Interviewer: The surface this antibody Fv covers is a patch of strands, flanked by loops and helices, on an archaeal Nudix hydrolase domain-containing protein.

The target is: MKFEVIVRAIVHDGKGNLLIGRKDPKTPHPLQGRWHFIGGRLEYEEDPWSAVMREVEEEVGIKVTPLRIIDAYPEFLVWPKESGVPSEYTLHLIFECLAEEAGPLKPADDVVEARWVDISELNQYLDEKESLLRSLRLQDFLRELAR

The starting design is: VH: EVQLQESGPSLVKPSQTLSLTCSVTGDSKSPLLLSWIRKFPGNKLEYMGYILPRGRTQYHPSLKSRISITRDTSKNQYYLQLNSVTTEDTATYYCARLMLAYWGQGTSVTVSS VL: DIVLTQSPATLSVTPGDSVSLSCRASQSAFSGLHWYQQKSHESPRLLIKYISQLLSGIPSRFSGSGSGTDFTLSINSVETEDFGMYFCQQQYDTQYTFGGGTKLEIK

Predicted complex (target, then binder):
């Protein structure tokens, strides 16, 4: 049995656009080939605020300022059997992050595509596989950001 | 290059509302948040709150009942209102952009009868 | 609220000296600790964000370090333009507070 903490970044520009990435379709993962909010594993002894900044820069090549934690959302994460990864209890620390620069996105690591999307169009990209959308506090945040 | 300039009255009477303006020039389409900060006599700084480009705000809890931060997109101006002021609100008021990296020159406000 | 305590309150030095300014937090500020300089009749200027990240244009003689509750701003070989006030500021969740400042002055 495995327990992990994942930092997740709700990156926005303060103008109603959100940053999303698409997971590599060739690598087994719960979000394989799907659009999702950027995130990654919290490392041993790593500060979660530093972790969310690091993950965004590593995966999409931009710098962000974490403003606050929106929610701590738990789930049991089931990996594809071919991955060899056992089921794990995962705690998502969901951060609001503001993009510091409107520079080009540089998808990397296991993110093959990255895109700014208007909040009103988010449902064209994200679906129920992005479990964070079940967080009531994230839903409230997204509604307030859209106004 | 972004520039910030505070303006408003230098003297306000107790119980009145303090109203200040921050005028932004240069690249006004920056996605950066706009903050208000004040410096009391004796060099104590207090973060008051911020506003995002589409109007969402966050305020220091001690001020939440009397503070309002707003904007006028057509004028690229941001406004601070602080209701029911007392002499303890005497300070130099600054506006600043993104994580306080760019500050205005500040405007001194005295609250006195 | 996280209280930031800066020490010493005043530090008198000769140009060329190396100095360290202390900022202690009443509870962990994690990585959300920033340093500002304010010279007489000027606005504060951000020097270092997130403990150790120097802003563009800040001389390399400035550096930041620390973790948890103890943070340090170091100036290697102080120059005459470095005299003034130095403030630490924490940004953890919705708790944004400043320290009381350290005045760096010429001996």
């Amino acid at each position: 049995m495995k327990f992990e903490v994942i930092v997740r970044a709700i990156v926005h520009d303060g103008k109603g656009n959100l940053l999303i990435g698409r997971k590599d379709p060739k690598t087994p993962h719960p979000l394989q080939g799907r659009w999702h909010f950027i995130g990654g594993r919290l490392e041993y002894e790593e500060d979660p605020w530093s972790a969310v900044m690091r993950e965004v820069e590593e995966e999409v090549g931009i710098k962000v300022t974490p403003l606050r934690i929106i929610d701590a959302y738990p789930e049991f994460l089931v990996w594809p059997k071919e991955s060899g990864v056992p089921s794990e209890y995962t705690l998502h620390l969901i951060f609001e992050c503001l993009a510091e620069e409107a520079g080009p996105l540089k998808p990397a690591d296991d993110v093959v595509e990255a895109r700014w999307v208007d909040i009103s169009e988010l449902n064209q990209y994200l679906d129920e596989k992005e479990s964070l959308l079940r967080s009531l506090r994230l839903q409230d945040f997204l509604r307030e950001l859209a106004r | 290059e972004v520039q910030l300039q505070e303006s408003g009255p230098s003297l306000v009477k107790p119980s009145q509302t303090l109203s200040l303006t921050c005028s932004v020039t240069g690249d006004s389409k920056s996605p950066l948040l706009l903050s208000w900060i004040r410096k009391f006599p004796g060099n104590k700084l207090e973060y008051m709150g911020y506003i995002l480009p589409r109007g969402r705000t966050q305020y220091h809890p001690s001020l939440k009942s009397r503070i309002s931060i707003t904007r006028d997109t057509s004028k690229n101006q941001y406004y601070l209102q602080l209701n029911s002021v007392t002499t303890e609100d005497t300070a130099t008021y600054y506006c600043a952009r993104l994580m306080l990296a760019y500050w205005g020159q500040g405007t001194s406000v005295t609250v006195s009868s | 609220d996280i209280v930031l305590t800066q020490s010493p309150a005043t530090l008198s030095v000769t140009p060329g000296d190396s100095v360290s300014l202390s900022c202690r937090a009443s509870q962990s500020a994690f990585s959300g600790l920033h340093w500002y300089q304010q010279k007489s009749h000027e606005s504060p200027r951000l020097l270092i964000k997130y403990i150790s990240q120097l802003l563009s244009g800040i001389p390399s003689r400035f550096s930041g370090s620390g973790s948890g509750t103890d943070f340090t701003l170091s100036i290697n070989s102080v120059e005459t333009e470095d005299f003034g006030m130095y403030f630490c500021q924490q940004q953890y969740d919705t708790q944004y507070t400043f320290g009381g400042g350290t005045k760096l002055e010429i001996k």

How do they meet?

Designer: Every structure here, and every gain or loss in binding, is computed rather than measured. H: and L: mark the heavy and light chains, unprefixed residues belong to the target, and numbering is sequential along each chain.

Heavy CDR2 lies against the loop around G14 and K15. In the middle, H:L33, H:L98 and H:M99 cover the strand residues T65, L67 and L98. The light chain meets D47 and the helix carrying W49, S50 and M53.

Interviewer: What happens with H:K29→R and H:R54→Y?

Designer: H:K29 only grazes K15. H:R54 makes a backbone hydrogen bond with G14, lies against K15 and G16, and hydrogen bonds to the backbone of A146. Predicted affinity is far lower than for the starting design, and the mutant has no reliable pose. Tyrosine may be unable to bridge loop and helix as arginine does, though the two changes cannot be separated.

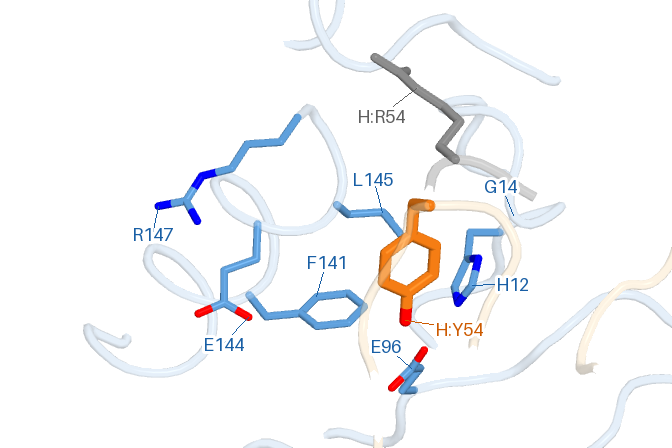
H:R54→Y laid onto the earlier pose near G14, E144 and L145, with the old side chain gray, the new one orange and target residues blue. Here and below, any dashes link polar atoms that lie close in one sampled model; a bond that most other predictions lack is treated as absent in the text.

Interviewer: And H:R54→S with H:R56→S and L:Q91→H?

Designer: Alongside the H:R54 bridge, H:R56 forms a salt bridge with E96 while sitting near the like-charged R68, and L:Q91 hydrogen bonds to the P66 backbone. This set is predicted to diminish binding sharply. Its placement is uncertain, but two short, neutral serines plausibly lack the reach and charge of the arginines.

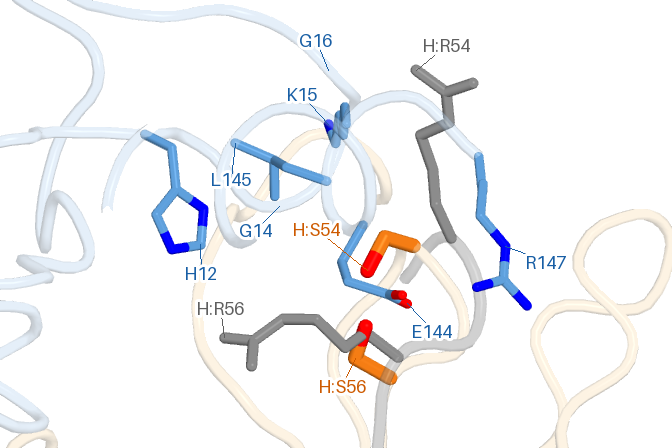
H:R54→S and H:R56→S, with G14, K15, E144 and L145.

Interviewer: How about H:S30→T and L:F30→S?

Designer: H:S30 brushes K15, and the L:F30 ring rests against D47. Predicted affinity is lower. The new contacts cannot be read with confidence, but serine offers much less packing surface than phenylalanine, which may contribute.

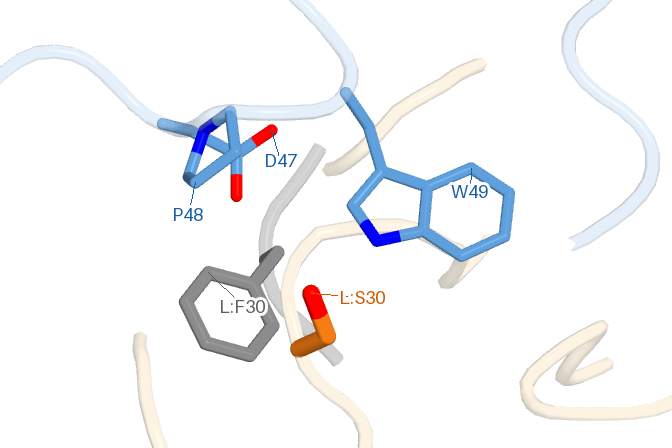
L:F30→S beside D47, P48 and W49.

Interviewer: What of H:P31→K, H:L98→H and L:F30→I?

Designer: H:P31 touches D13, H:L98 sits against the target's L98 and E100, and L:F30 meets D47. The mutant has much lower predicted affinity and no dependable pose. Three packing sites change together, so the cost could lie with any of them.

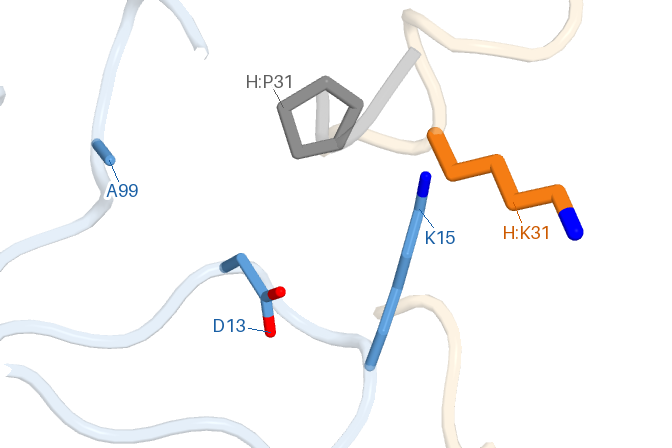
H:P31→K laid onto the earlier pose, near D13, K15 and A99.

Interviewer: Suppose only the light chain changes, with L:F30→L and L:Y50→W?

Designer: These rings contact D47 and M53, respectively. The pair is predicted to diminish binding, and the geometry is unresolved. Both replacements are hydrophobic, so shape may matter: leucine gives up a flat face, while tryptophan needs more room.

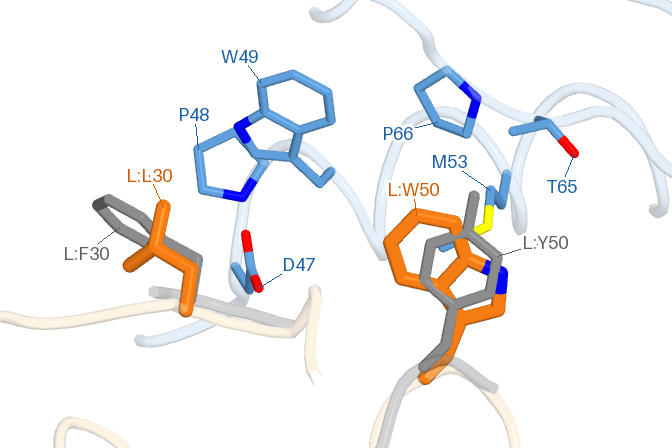
L:Y50→W and L:F30→L, with D47, W49, M53 and P66.

Interviewer: What do H:K29→E and H:P53→Q do?

Designer: H:K29 is at the fringe of K15, and H:P53 nestles against G14 and K15. Predicted affinity is far lower, leaving the starting sequence as the best design so far. A glutamate near K15 might look attractive, but there is no trustworthy pose to explain the result.

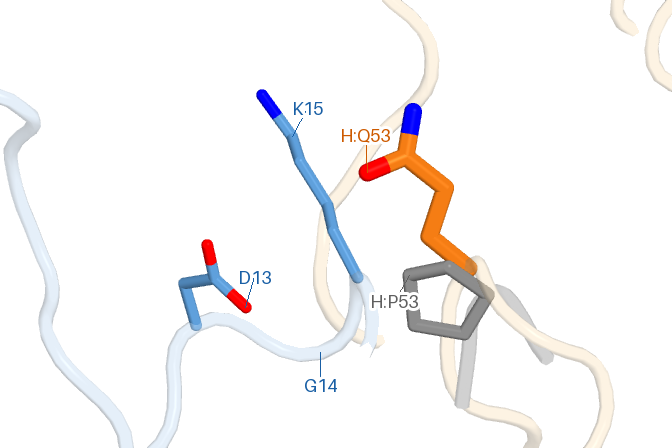
H:P53→Q next to D13, G14 and K15.

Interviewer: And H:L32→P with L:T94→N?

Designer: Neither original residue keeps a steady contact with the target. Predicted affinity is higher, and both changes are carried forward. H:P32 packs against L98, while L:N94 makes a backbone-to-backbone hydrogen bond with L67 and lies against L67 and R68. Next door, L:D93 gains contact with W49 and a hydrogen bond to the I69 backbone, although H:P31 loses D13. The benefit may come from repositioned loops, with light CDR3 settling along the target's exposed backbone.

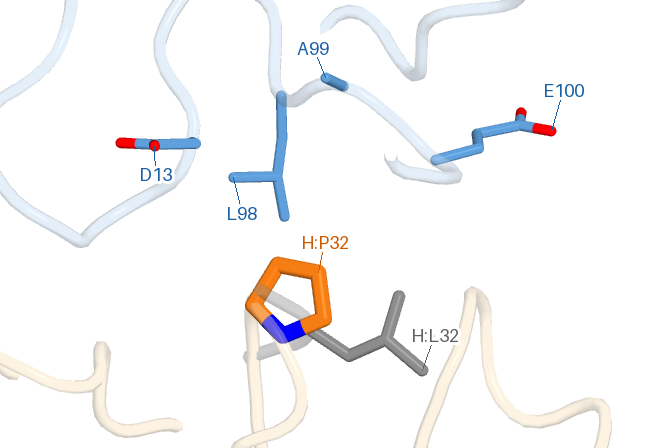
H:L32→P with D13, L98, A99 and E100.

Interviewer: From there, what about H:P53→Y and L:Y92→H?

Designer: The proline lies against G14 and K15, and the tyrosine against W49. Together the changes are predicted to boost binding greatly, giving a new best design so far. H:Y53 packs against K15 and forms a backbone hydrogen bond with G14, while L:H92 keeps the W49 contact. Backbone hydrogen bonds also appear from H:S30 to K15 and from H:L98 to E100. H:M99 reaches L67, and H:P32 leaves L98.

Proline has no backbone NH, so replacing it may help the loops pair. That cannot be the whole explanation, since glutamine also supplies an NH and its mutant, which includes H:K29→E, fares poorly. The aromatic ring or the accompanying changes may matter too.

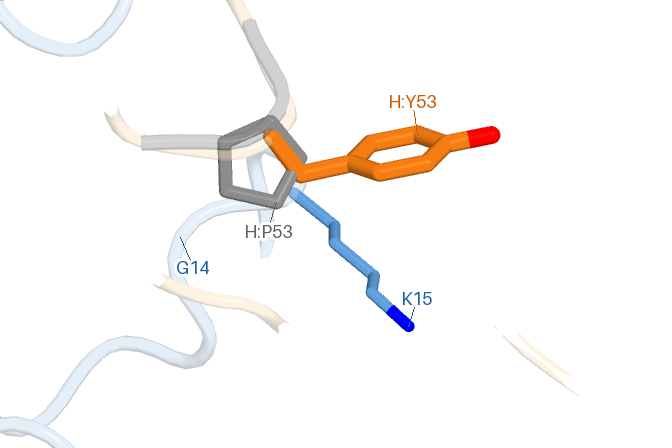
H:P53→Y beside G14 and K15.

Interviewer: How does the mutant with H:S30→Q, H:R54→G and L:S31→E fare?

Designer: H:S30 bonds to K15, H:R54 spans G14 and A146, and L:S31 hydrogen bonds to D47 and S50. Its predicted affinity is much lower, with no clear binding arrangement. Glycine removes the bridging side chain, and glutamate would bring negative charge toward D47. Either could be costly.

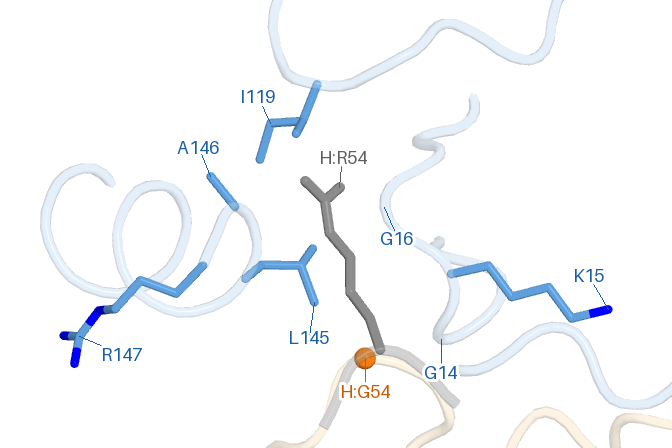
H:R54→G among G14, K15, G16 and A146.

Interviewer: And H:Y50→Q, H:L98→W and L:F30→L?

Designer: H:Y50 skims L67. H:L98 has its backbone bond to E100 and packs against E100 and E101, while L:F30 covers D47 and W49. The combination is predicted to diminish binding greatly. Tryptophan might crowd the center of the interface, but the pose is too uncertain to show that.

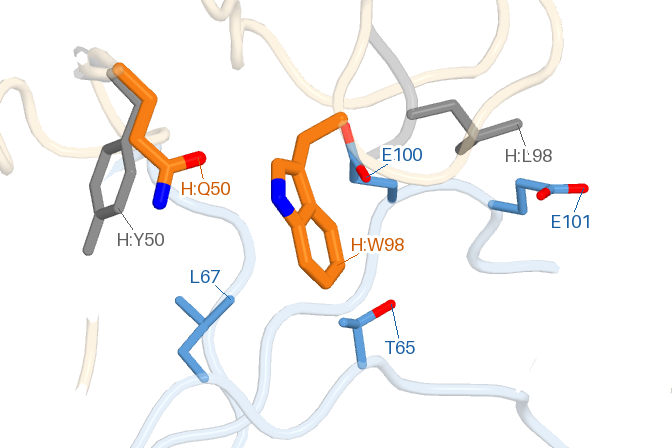
H:L98→W and H:Y50→Q laid onto the earlier pose, with T65, L67, E100 and E101.

Interviewer: What follows from H:K29→Q, H:S30→Q and H:R54→N?

Designer: All three original residues meet K15, H:K29 only marginally, and H:R54 also holds G14, G16 and A146. Predicted affinity is lower than for the best design so far. H:Q29 has no lasting contact, H:Q30 keeps the backbone bond to K15, and H:N54 bonds to and packs against G14 alone. Since those backbone bonds survive, the lost reach of arginine is a plausible cause.

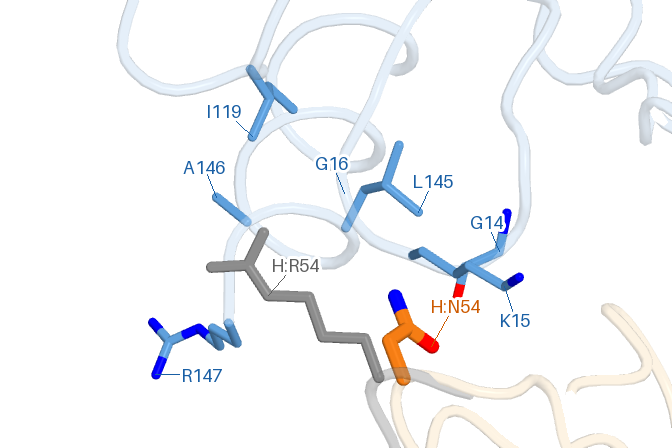
H:R54→N with G14, K15, G16 and A146.

Interviewer: What about H:M99→F, L:G32→L and L:Q91→H?

Designer: H:M99 lies on T65 and L67, with a backbone bond to E100. L:G32 has no stable contact, and L:Q91 now only grazes T65, P66 and L67. This mutant is predicted to boost binding, and all three changes are kept.

H:F99 spreads across T65, L67, L98 and E100, L:L32 meets W49, and L:H91 hydrogen bonds to the P66 backbone. L:N94 gains packing against L67, while H:L98 loses its E100 bond and L:D93 its packing against W49 and R68. Fuller burial of hydrophobic surface probably outweighs those losses, though no single change can take the credit.

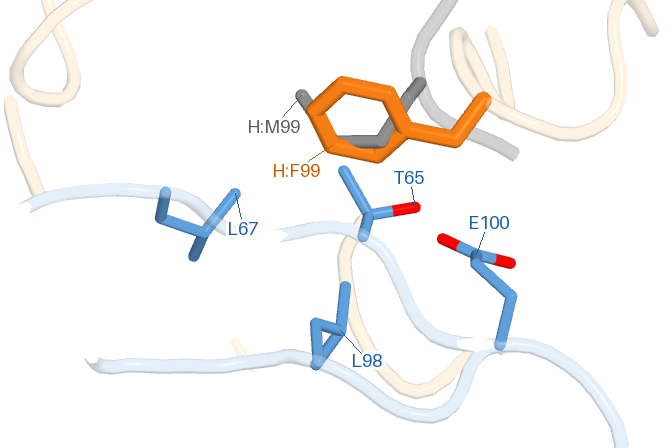
H:M99→F with T65, L67, L98 and E100.

Interviewer: On that background, what do H:Y53→D and H:R54→N give?

Designer: Both original residues bond to G14 and lie against K15, with arginine extending to G16 and A146. Lower predicted affinity is the result. H:D53 touches K15 but loses the G14 bond, and H:N54 holds only G14 and K15. L:K49 gains a salt bridge with E100, but H:S30 loses its K15 bond and H:F99 slips off L67 and L98. A disturbance at this loop seems to spread to the center.

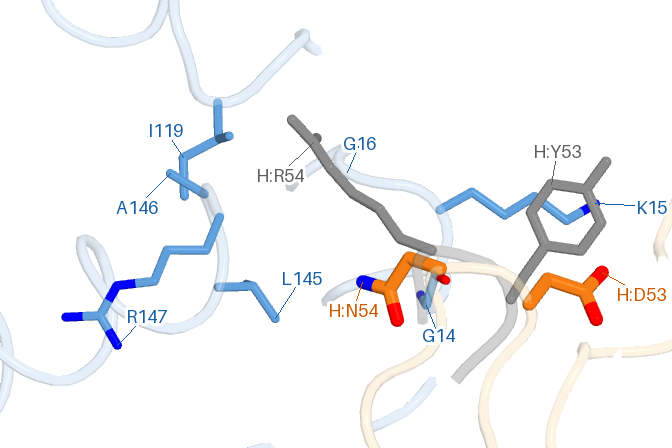
H:R54→N and H:Y53→D near G14, K15, G16 and A146.

Interviewer: And H:L34→F with H:R54→N and H:R56→L?

Designer: H:L34 makes no consistent contact, H:R54 forms its usual bridge, and H:R56 now pairs with E144, still near R68. These changes are predicted to diminish binding. H:F34 stays unengaged, H:N54 keeps G14 and K15 and bonds to the L145 backbone, and H:L56 packs against L145. The new contacts apparently do not repay the lost salt bridge and A146 bond.

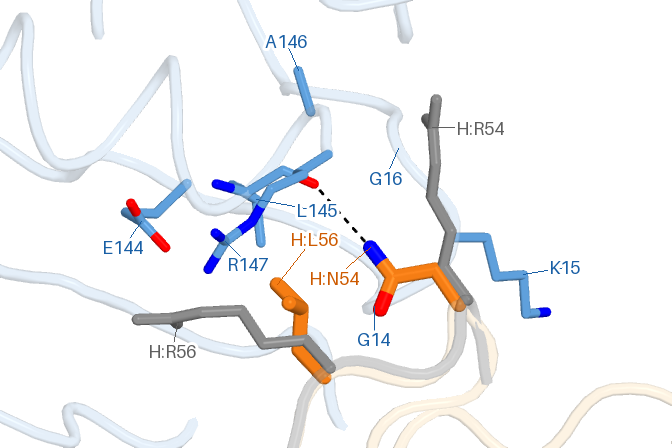
H:R54→N and H:R56→L, with G14, E144, L145 and A146.

Interviewer: How about H:Y53→D, H:R54→S and L:D93→N?

Designer: The heavy pair grips the G14 loop, while L:D93 lightly touches W49, L67, R68 and I69. Predicted affinity is lower. L:N93 remains just as peripheral, H:D53 keeps only K15, and H:S54 only the backbone bond to G14. H:P32 gains D13 and G14, and L:K49 pairs with E100, but H:S30 loses its K15 bond and H:F99 loses L67. The heavy changes look the likelier cause.

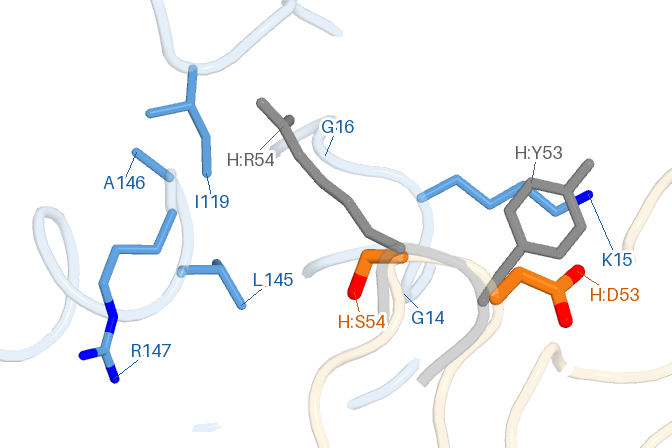
H:R54→S and H:Y53→D beside G14, K15, G16 and A146.

Interviewer: What happens with H:R56→D, H:L100→F and L:D93→L?

Designer: H:R56 pairs with E144 near R68, H:L100 rests against E100 and E101, and L:D93 has only its glancing contacts. The mutant is predicted to diminish binding severely and cannot be placed reliably. Aspartate might suit R68, but it would give up the salt bridge and could repel E144. The other changes may add to the cost.

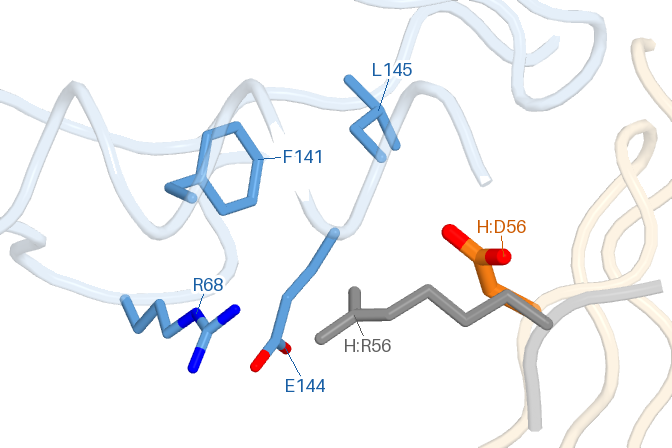
H:R56→D laid onto the earlier pose, near R68, F141, E144 and L145.

Interviewer: Which design is best overall?

Designer: The one carrying H:L32→P, H:P53→Y, H:M99→F, L:G32→L, L:Q91→H, L:Y92→H and L:T94→N. Its predicted affinity is far higher than at the start, and its interface is modelled with confidence.

Its sequence is: VH: EVQLQESGPSLVKPSQTLSLTCSVTGDSKSPPLLSWIRKFPGNKLEYMGYILYRGRTQYHPSLKSRISITRDTSKNQYYLQLNSVTTEDTATYYCARLFLAYWGQGTSVTVSS VL: DIVLTQSPATLSVTPGDSVSLSCRASQSAFSLLHWYQQKSHESPRLLIKYISQLLSGIPSRFSGSGSGTDFTLSINSVETEDFGMYFCQQHHDNQYTFGGGTKLEIK

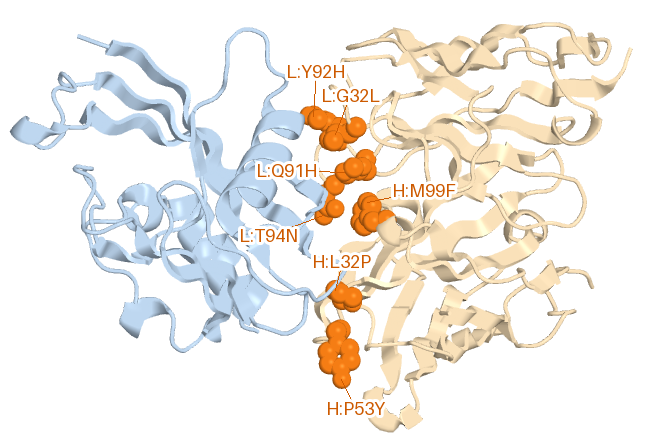
The whole final complex, with the target pale blue, the binder pale orange and side chains that differ from the start as orange spheres.

Interviewer: So what does this target want from a binder?

Designer: The predictions favor a hydrophobic center surrounded by hydrogen bonds, many to the target's backbone. Because the changes come in groups, individual preferences are inferences.

In the center, they favor an aromatic H:F99 over T65, L67 and L98, supported by H:L33. H:P32 and H:L100 pack against E100, which forms a salt bridge with H:R97. At the G14 loop, they favor H:Y53 for backbone pairing and packing, and a long H:R54 that reaches A146, with a positive H:R56 nearby for E144.

On the light chain, they favor L:F30, L:L32 and L:H92 packed around W49, L:Y50 against M53, and a small, polar L:S31 for D47 and S50. L:H91 and L:N94 bond to the backbone at P66 and L67.

They argue against acidic residues at H:53, H:56 or L:31, and against bulky rings at H:98. Above all, every mutant that replaces H:R54, H:R56 or L:F30 has lower predicted affinity, so the predictions favor keeping both arginines and that ring.